User: The target is a nuclear transport factor 2 family protein from Streptomyces.

Target sequence: MSHDYQAIVEKFIDVANEADDTRRRALIDALFTEDAEYCDPDAQLVGRDAIDAYLGRLSKNFPPGLSFGLTAKVNGHHDQARFSWQFGRPGAAVAGGTDVIIIEGQRVKRLHAFFN

Starting nanobody: QLQLVETGGGLVKPGGSLRLSCVVSGFTIRNYIMAWVRQAPGKELEWVSSIRRITGVKYYEDSVKGRFTISTDNAKNTLYLQMSSLKPEDTAVYYCARFSLNQDEENLLHWGQGTQVTVSS

Backbone model:
């Protein structure tokens, strides 16, 4: 099965950068399955409510002018994709990582984040 | 409790070198992204360099690449910034910072009191 991997991942980057509670929740409802799993080195979450609360706390507390951005074209096949990101400003990344998503019905079912 | 203490700043002529140190207590630097951040008078904070100790991955702001080197000493729980080929635009207060992308009730960024670096003829 083939998906628009780039579009799905770009929407996730938008979610991660969105500090407005209303806009972020709408993006999450469109992007994640109801029972989606989100896992990074410091959290393991299930469901849209938990994911929304976690990502909202992060984005509201970003140092001024810092945000997530993709560093390469998304690579996907079947029901999965891998993407790499940086956190920072242009020319001044302070962190980076690579994530894998599992896709179900055009939505993210699972997201696994690995920090560099 | 949690403390980050910067030392090693001072007055230096253009082209000179300094080594900044940041002694950390209350946590182990291995588990975090450690960073140097600077602020010149009347300017916004600028992220200079970072390192994630557990992976060894380093980042440098474009204007300092090739001139500054970030490193850690795990045994001393200390972060370093070796600065060379210093320029007047490097003049700033330099802060040692602990950064995390995972949330807690606290800020994502914790930092020390800073150390002044002045590059002047």
């Amino acid at each position: 099965m083939s998906h628009d991997y780039q579009a799905i991942v770009e929407k996730f980057i938008d979610v991660a950068n969105e500090a407005d509670d209303t806009r972020r929740r709408a993006l999450i409802d469109a992007l994640f399955t109801e029972d989606a799993e989100y896992c990074d080195p410091d959290a393991q979450l299930v469901g849209r409510d938990a994911i929304d609360a976690y990502l909202g706390r992060l984005s509201k507390n970003f140092p001024p002018g810092l945000s997530f951005g993709l560093t390469a074209k998304v690579n996907g096949h079947h029901d999965q994709a891998r993407f790499s990101w940086q956190f920072g400003r242009p020319g001044a990344a302070v962190a980076g990582g690579t994530d894998v998503i599992i896709i179900e019905g055009q939505r993210v079912k699972r997201l696994h984040a690995f920090f560099n | 409790q949690l403390q980050l203490v910067e030392t090693g700043g001072g007055l230096v002529k253009p082209g000179g070198s300094l080594r900044l140190s940041c002694v950390v207590s209350g946590f182990t630097i291995r588990n975090y992204i450690m960073a140097w951040v600077r602020q010149a008078p009347g300017k916004e904070l600028e992220w200079v360099s970072s390192i994630r100790r557990i992976t060894g991955v380093k980042y440098y702001e474009d204007s300092v690449k090739g001139r500054f080197t970030i490193s850690t000493d795990n045994a001393k729980n200390t972060l370093y910034l070796q600065m060379s080929s210093l320029k007047p635009e490097d003049t700033a207060v330099y802060y040692c910072a602990r950064f995390s992308l995972n949330q807690d009730e606290e800020n994502l960024l914790h930092w020390g009191q800073g150390t002044q670096v002045t590059v002047s003829s």

Model: Every structure and binding outcome discussed here is computed, and none is measured.

User: Numbering each chain sequentially, without an antibody scheme, what does D104Y do in the binder's CDR3?

Model: D104Y ranks higher than the start and becomes the best design so far. The aspartate has no stable contact with the target, whereas the tyrosine rests against target A43. The gain could come from that added contact or from removing a negative charge near target D42, and this candidate cannot separate the two.

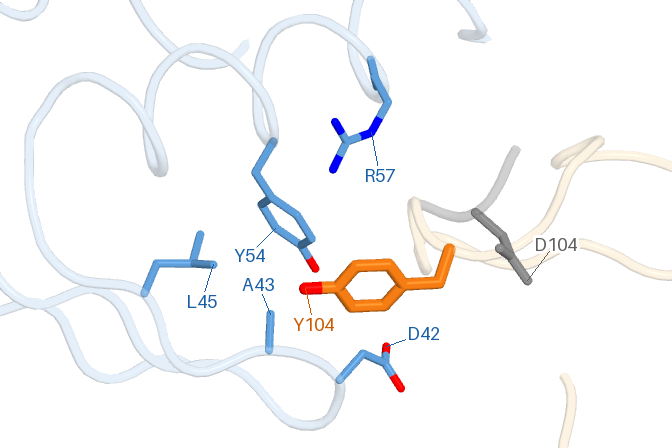
Binder swap D104Y, with the old side chain in gray, the new one in orange, and target D42, A43, L45, Y54 and R57 in blue. Each close-up shows one of several predicted models, with close polar atoms joined by dashes; some don't hold up in repeat predictions, and the text doesn't count them.

User: With Y104 in place, what about L101K in the same loop?

Model: L101K is predicted to bind far more weakly, so leucine stays. Binder L101 sits in a hydrophobic pocket lined by target L58, F68, W85, F87 and F115. With lysine, the nanobody cannot be placed reliably on the target, so there are no new contacts to read. The likely problem is the cost of burying a charge among nonpolar side chains.

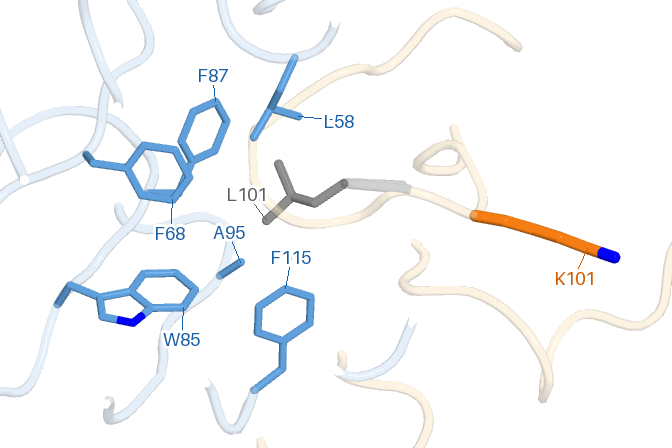
L101K laid onto the earlier design's pose, among target L58, F68, W85, F87 and F115.

User: How does S100T fare, one position back?

Model: The modelled interface improves with S100T, which is carried forward alongside D104Y. Neither serine nor threonine touches the target consistently, and the salt bridge from binder framework residue E44 to target R89 disappears, so the contacts do not explain the gain. A branched threonine might steady CDR3, but that is conjecture.

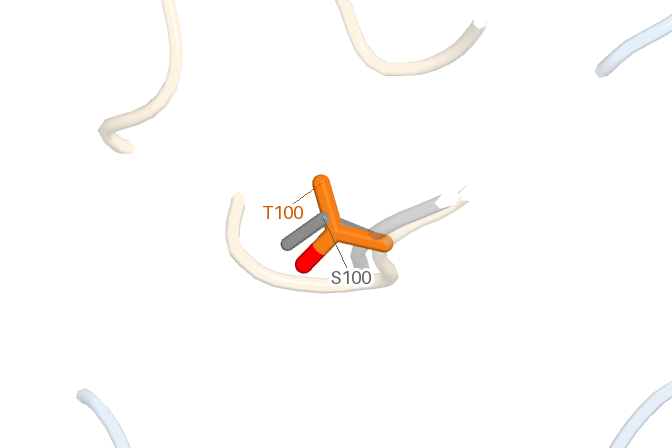
S100T, with no target residue near enough to be drawn.

User: And N102H, also in CDR3?

Model: N102H underperforms in silico and is dropped. Histidine lies against target D42 just as asparagine does, and the binder's E44 salt bridge returns. However, binder L101 loses target W85, and binder Y104 loses target A43 and Y54. The bulkier ring may nudge the neighbouring loop residues out of position.

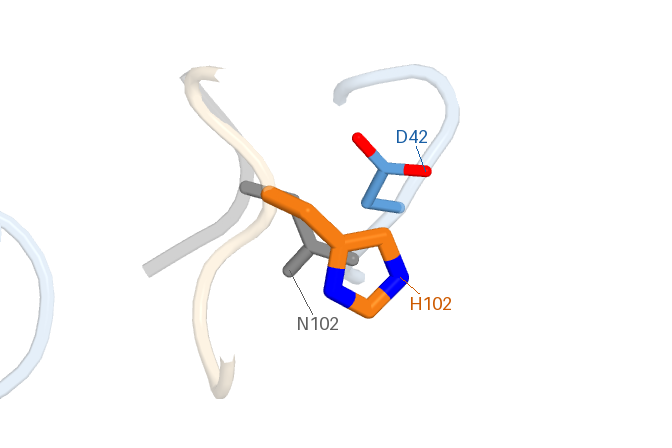
N102H beside target D42.

User: What happens when F99Y adds a hydroxyl to that CDR3 ring?

Model: This candidate ranks lower, and phenylalanine is retained. Binder F99 meets target P63, F87 and V94, while tyrosine keeps P63 and F87 but not V94. Binder L101 also loses target L58 and F68, although binder Q103 gains a hydrogen bond to the backbone of target L58. In this version of the loop, a hydroxyl beside a nonpolar patch may disturb how L101 is seated.

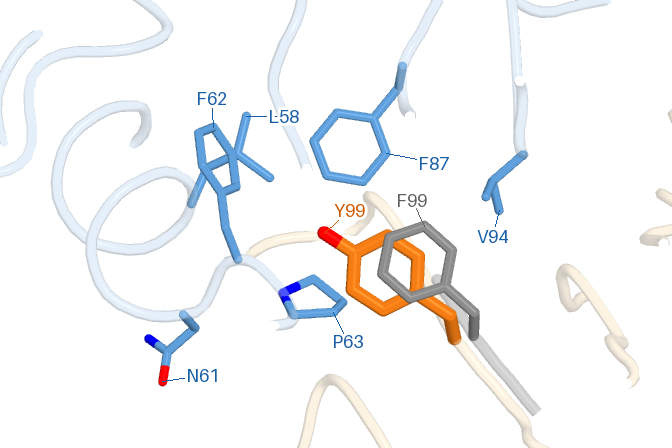
F99Y with target L58, N61, F62, P63, F87 and V94.

User: Moving to CDR2, what is the effect of Y59Q?

Model: The modelled interface deteriorates sharply with Y59Q, so tyrosine remains. Binder Y59 lies along target strand residues A93, V94 and A95, and hydrogen-bonds to target N116 and the backbone of G96. The glutamine candidate has no dependable bound arrangement. Glutamine can form hydrogen bonds too, but it probably cannot replace a flat, rigid ring that covers the strand while holding a polar group in place.

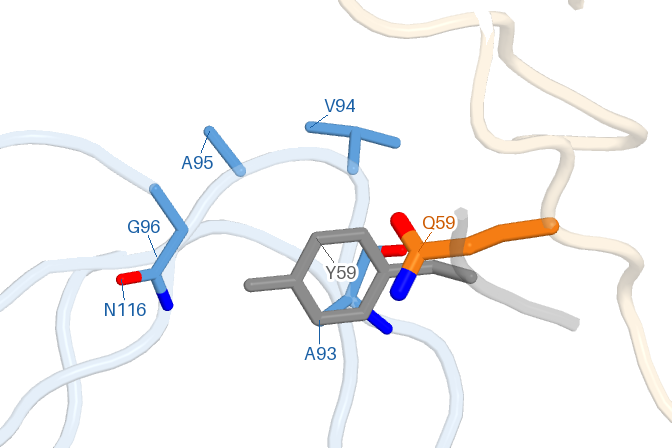
Y59Q alongside target A93, V94, A95, G96 and N116.

User: How about T55Q in that loop?

Model: T55Q is predicted to bind more weakly and is set aside. Binder T55 touches N116, the last residue of the target chain, and hydrogen-bonds to its backbone. Glutamine keeps the contact but loses the bond, and binder L101 loses target L58. The short threonine seems to hold its hydroxyl at a distance that the longer, more flexible side chain does not match.

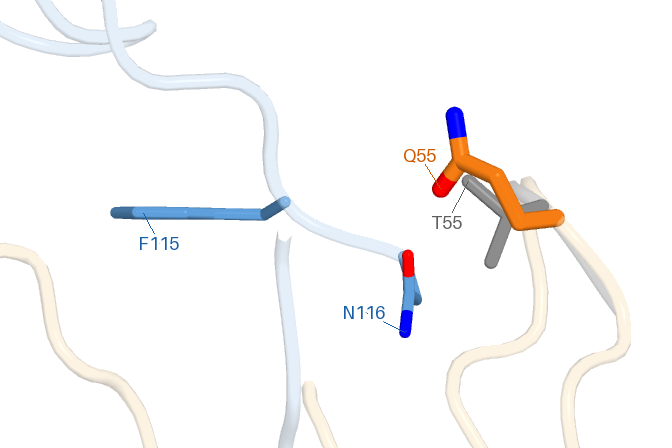
T55Q near target F115 and N116.

User: Back in CDR3, what comes of Q103P?

Model: Q103P outperforms the best design so far in silico, and joins D104Y and S100T. Glutamine lies against target helix residues Y54, R57 and L58 and hydrogen-bonds to R57. Proline keeps those neighbours and bonds to R57 through its backbone, while binder E44 regains its salt bridge to target R89. Since the local contacts change so little, a plausible explanation is that proline stiffens the loop in a shape that fits the helix.

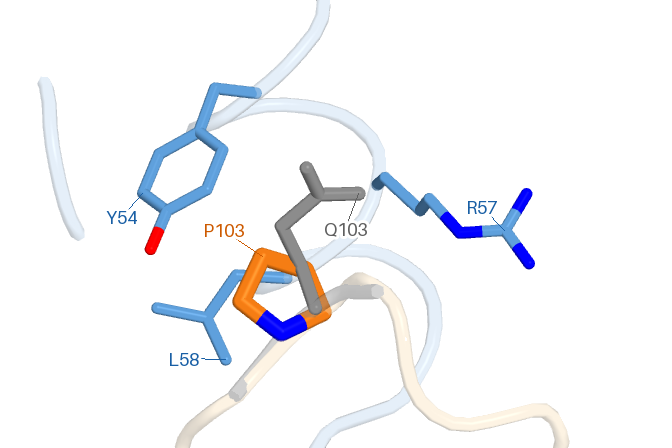
Q103P against target Y54, R57 and L58.

User: On that background, what does Y104N do?

Model: Y104N ranks about the same, so the binder keeps Y104. The tyrosine's contacts with target A43 and Y54 give way to a hydrogen bond from asparagine to target R57. An aromatic ring therefore looks optional here. The new bond may compensate, or the earlier gain may have come mostly from removing aspartate.

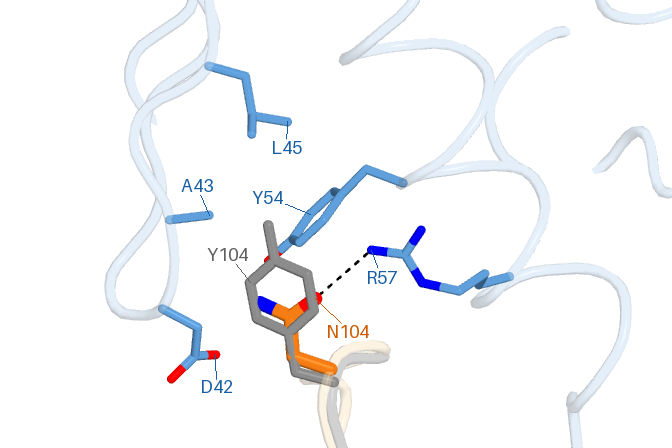
Y104N with target D42, A43, L45, Y54 and R57.

User: What about V57T in the binder's CDR2?

Model: Predicted binding is essentially unchanged by V57T, and valine stays. Both side chains touch target N116, and binder R52 picks up a hydrogen bond to that residue's backbone. Threonine has nearly the shape of valine, which suggests that this spot accepts some polarity when size is preserved.

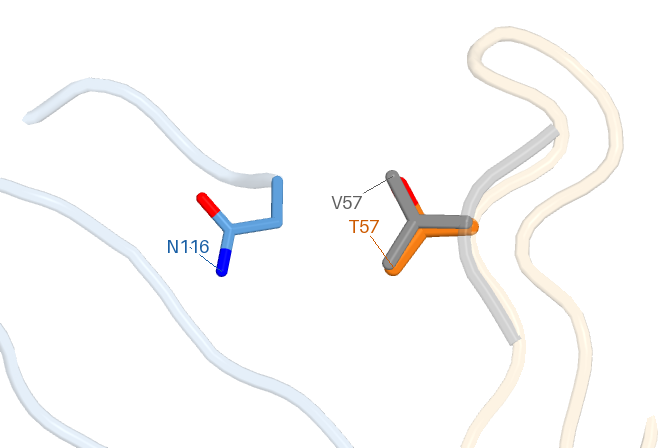
V57T next to target N116.

User: How does N107E in CDR3 compare?

Model: It comes out level in silico and is not adopted. Neither asparagine nor glutamate makes a lasting contact with the target, which may be why the added charge is tolerated. Binder L101 loses target L58 here as well, so that loss alone is a poor guide to a candidate's rank.

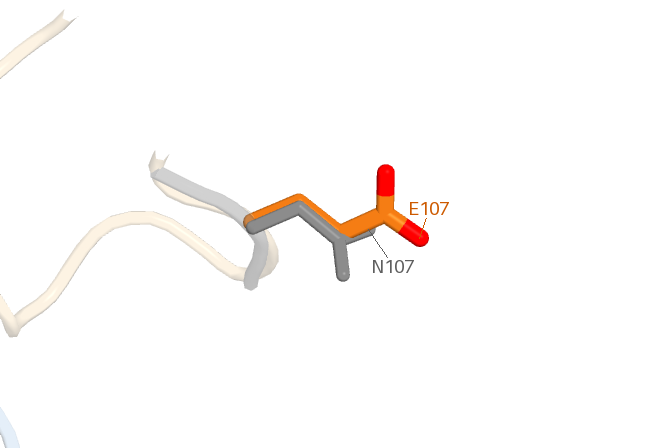
N107E, with no target residue within drawing range.

User: And if the binder takes Y104M?

Model: The modelled interface holds steady with Y104M, leaving tyrosine in place. Methionine keeps the contact with target Y54 and gives up A43. Tyrosine, asparagine and methionine now look interchangeable despite their different shapes. All are uncharged, which supports the inference that aspartate's charge is the drawback, although aspartate appears only in an earlier version of the loop.

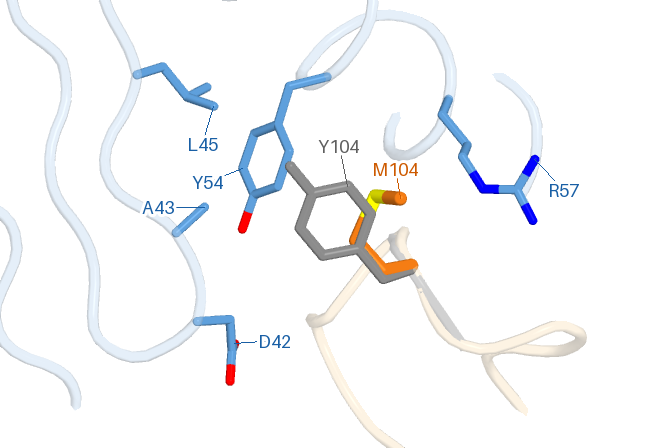
Y104M among target D42, A43, L45, Y54 and R57.

User: What does S50W do at the start of CDR2?

Model: S50W ranks far lower and is discarded. Binder S50 sits against target V94 and hydrogen-bonds to its backbone. Tryptophan still touches V94 but bonds to the backbone of target A93 instead. Around it, binder W47 loses target L66, binder Y59 loses target A93, and binder T55 loses its bond to the target N116 backbone, though binder R52 gains one there. The large ring probably crowds a closely fitted part of the interface.

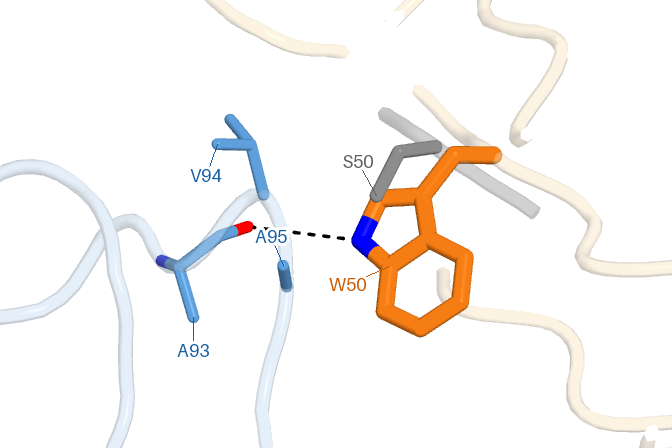
S50W beside target A93, V94 and A95.

User: What is the result of F99L in CDR3?

Model: F99L is predicted to bind about as tightly as the best design so far, which keeps F99. Leucine reaches target P63 and F87 but not V94. In the binder framework, E61 loses target A92, and D62 loses both its contact and its backbone hydrogen bond with target G91. An aliphatic side chain appears sufficient at position 99, and those framework contacts seem dispensable in this candidate.

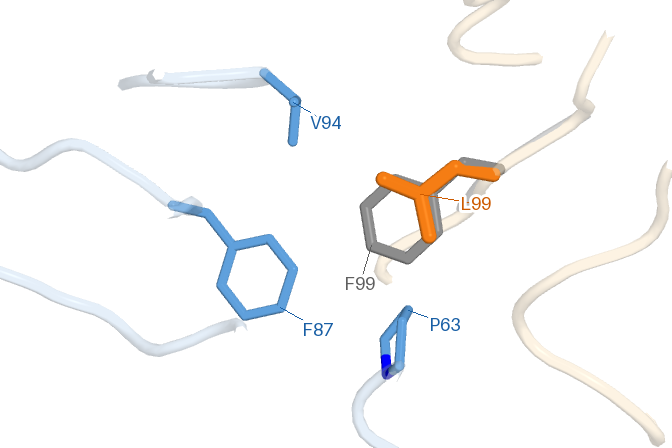
F99L with target P63, F87 and V94.

User: How does R52T fare in CDR2?

Model: The ranking hardly moves with R52T, so arginine is kept. Binder R52 hydrogen-bonds to the backbone of target F115, whereas threonine touches target N116 and bonds to its backbone. Binder R53 also gains a salt bridge with target D42. One set of polar contacts appears to stand in for another.

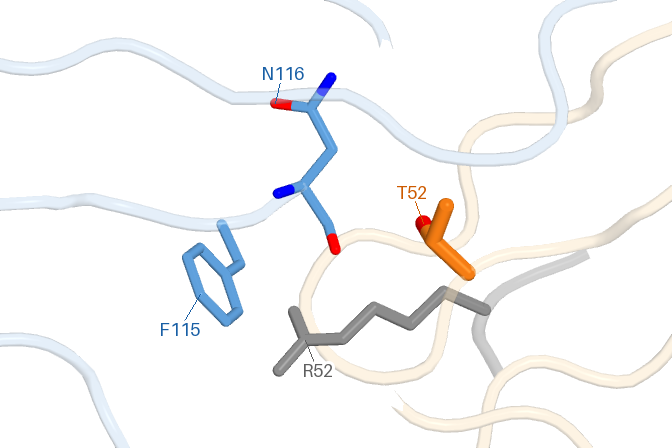
R52T near target F115 and N116.

User: What does F99Y do now that the binder carries P103?

Model: This time F99Y performs on a par in silico, and it is not carried forward. Tyrosine again keeps target P63 and F87 and loses V94. Binder L101 loses target F68 but now holds on to L58, and binder R52 gains a bond to the target N116 backbone. The proline-containing loop may accommodate the hydroxyl more easily, so a swap's effect can depend on the sequence around it.

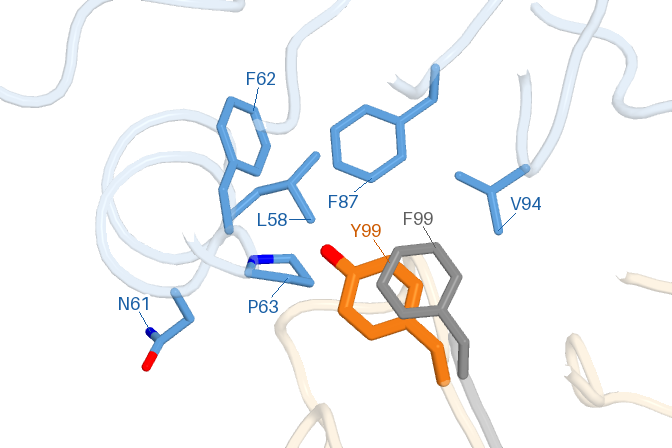
F99Y in the P103 background, with target L58, N61, F62, P63, F87 and V94.

User: And S50I in CDR2?

Model: With S50I the modelled interface deteriorates severely, and serine stays. Isoleucine touches target V94, but its side chain cannot make serine's hydrogen bond to the backbone. Binder W47 loses target P63, binder Y59 loses target V94, and binder T55 loses its bond to target N116, while binder L108 gains target F62. As with tryptophan, the likely cause is extra bulk combined with the missing bond to V94.

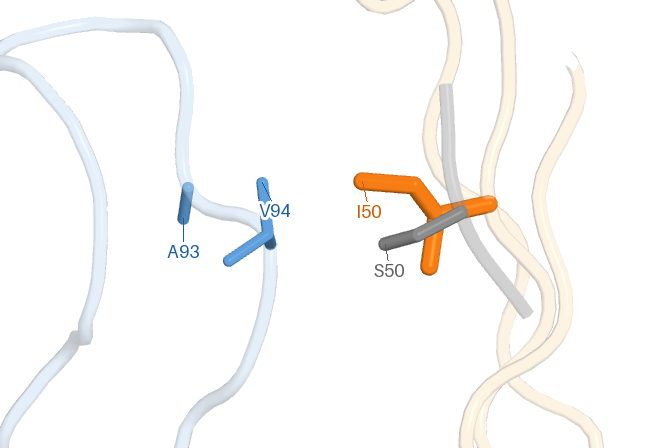
S50I beside target A93 and V94.

User: Which design ranks highest overall?

Model: It is S100T+Q103P+D104Y, which ranks far higher than the start and has a confidently predicted interface.

Its sequence is: QLQLVETGGGLVKPGGSLRLSCVVSGFTIRNYIMAWVRQAPGKELEWVSSIRRITGVKYYEDSVKGRFTISTDNAKNTLYLQMSSLKPEDTAVYYCARFTLNPYEENLLHWGQGTQVTVSS

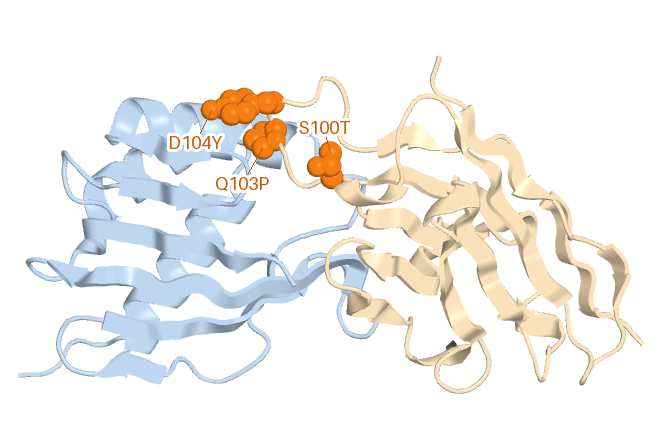
The whole complex, with the target in pale blue, the binder in pale orange, and the side chains of S100T, Q103P and D104Y as orange spheres.

User: What does this target want from a binder?

Model: The predictions favor a hydrophobic anchor in CDR3 and a close fit from CDR2. Binder L101 fills the pocket formed by target L58, F68, W85, F87 and F115, with phenylalanine or leucine at binder position 99 covering target P63 and F87. In CDR2, they favor the small, hydrogen-bonding S50 against target V94, the aromatic Y59 along the same strand, and the short T55 at target N116. Binder W47, L108 and L109 add nonpolar contact, though no candidate varies them.

Along the rest of CDR3, the preferred residues are threonine at 100, asparagine at 102, proline at 103 against the target helix, and an uncharged side chain at 104. Binder positions 52, 57 and 107 tolerate the swaps seen here.

The largest predicted penalties come from a charged lysine at binder position 101, a bulky side chain at 50, and replacing the ring at 59 with glutamine. Histidine at 102 and glutamine at 55 are also best avoided, and tyrosine at 99 is neutral at best.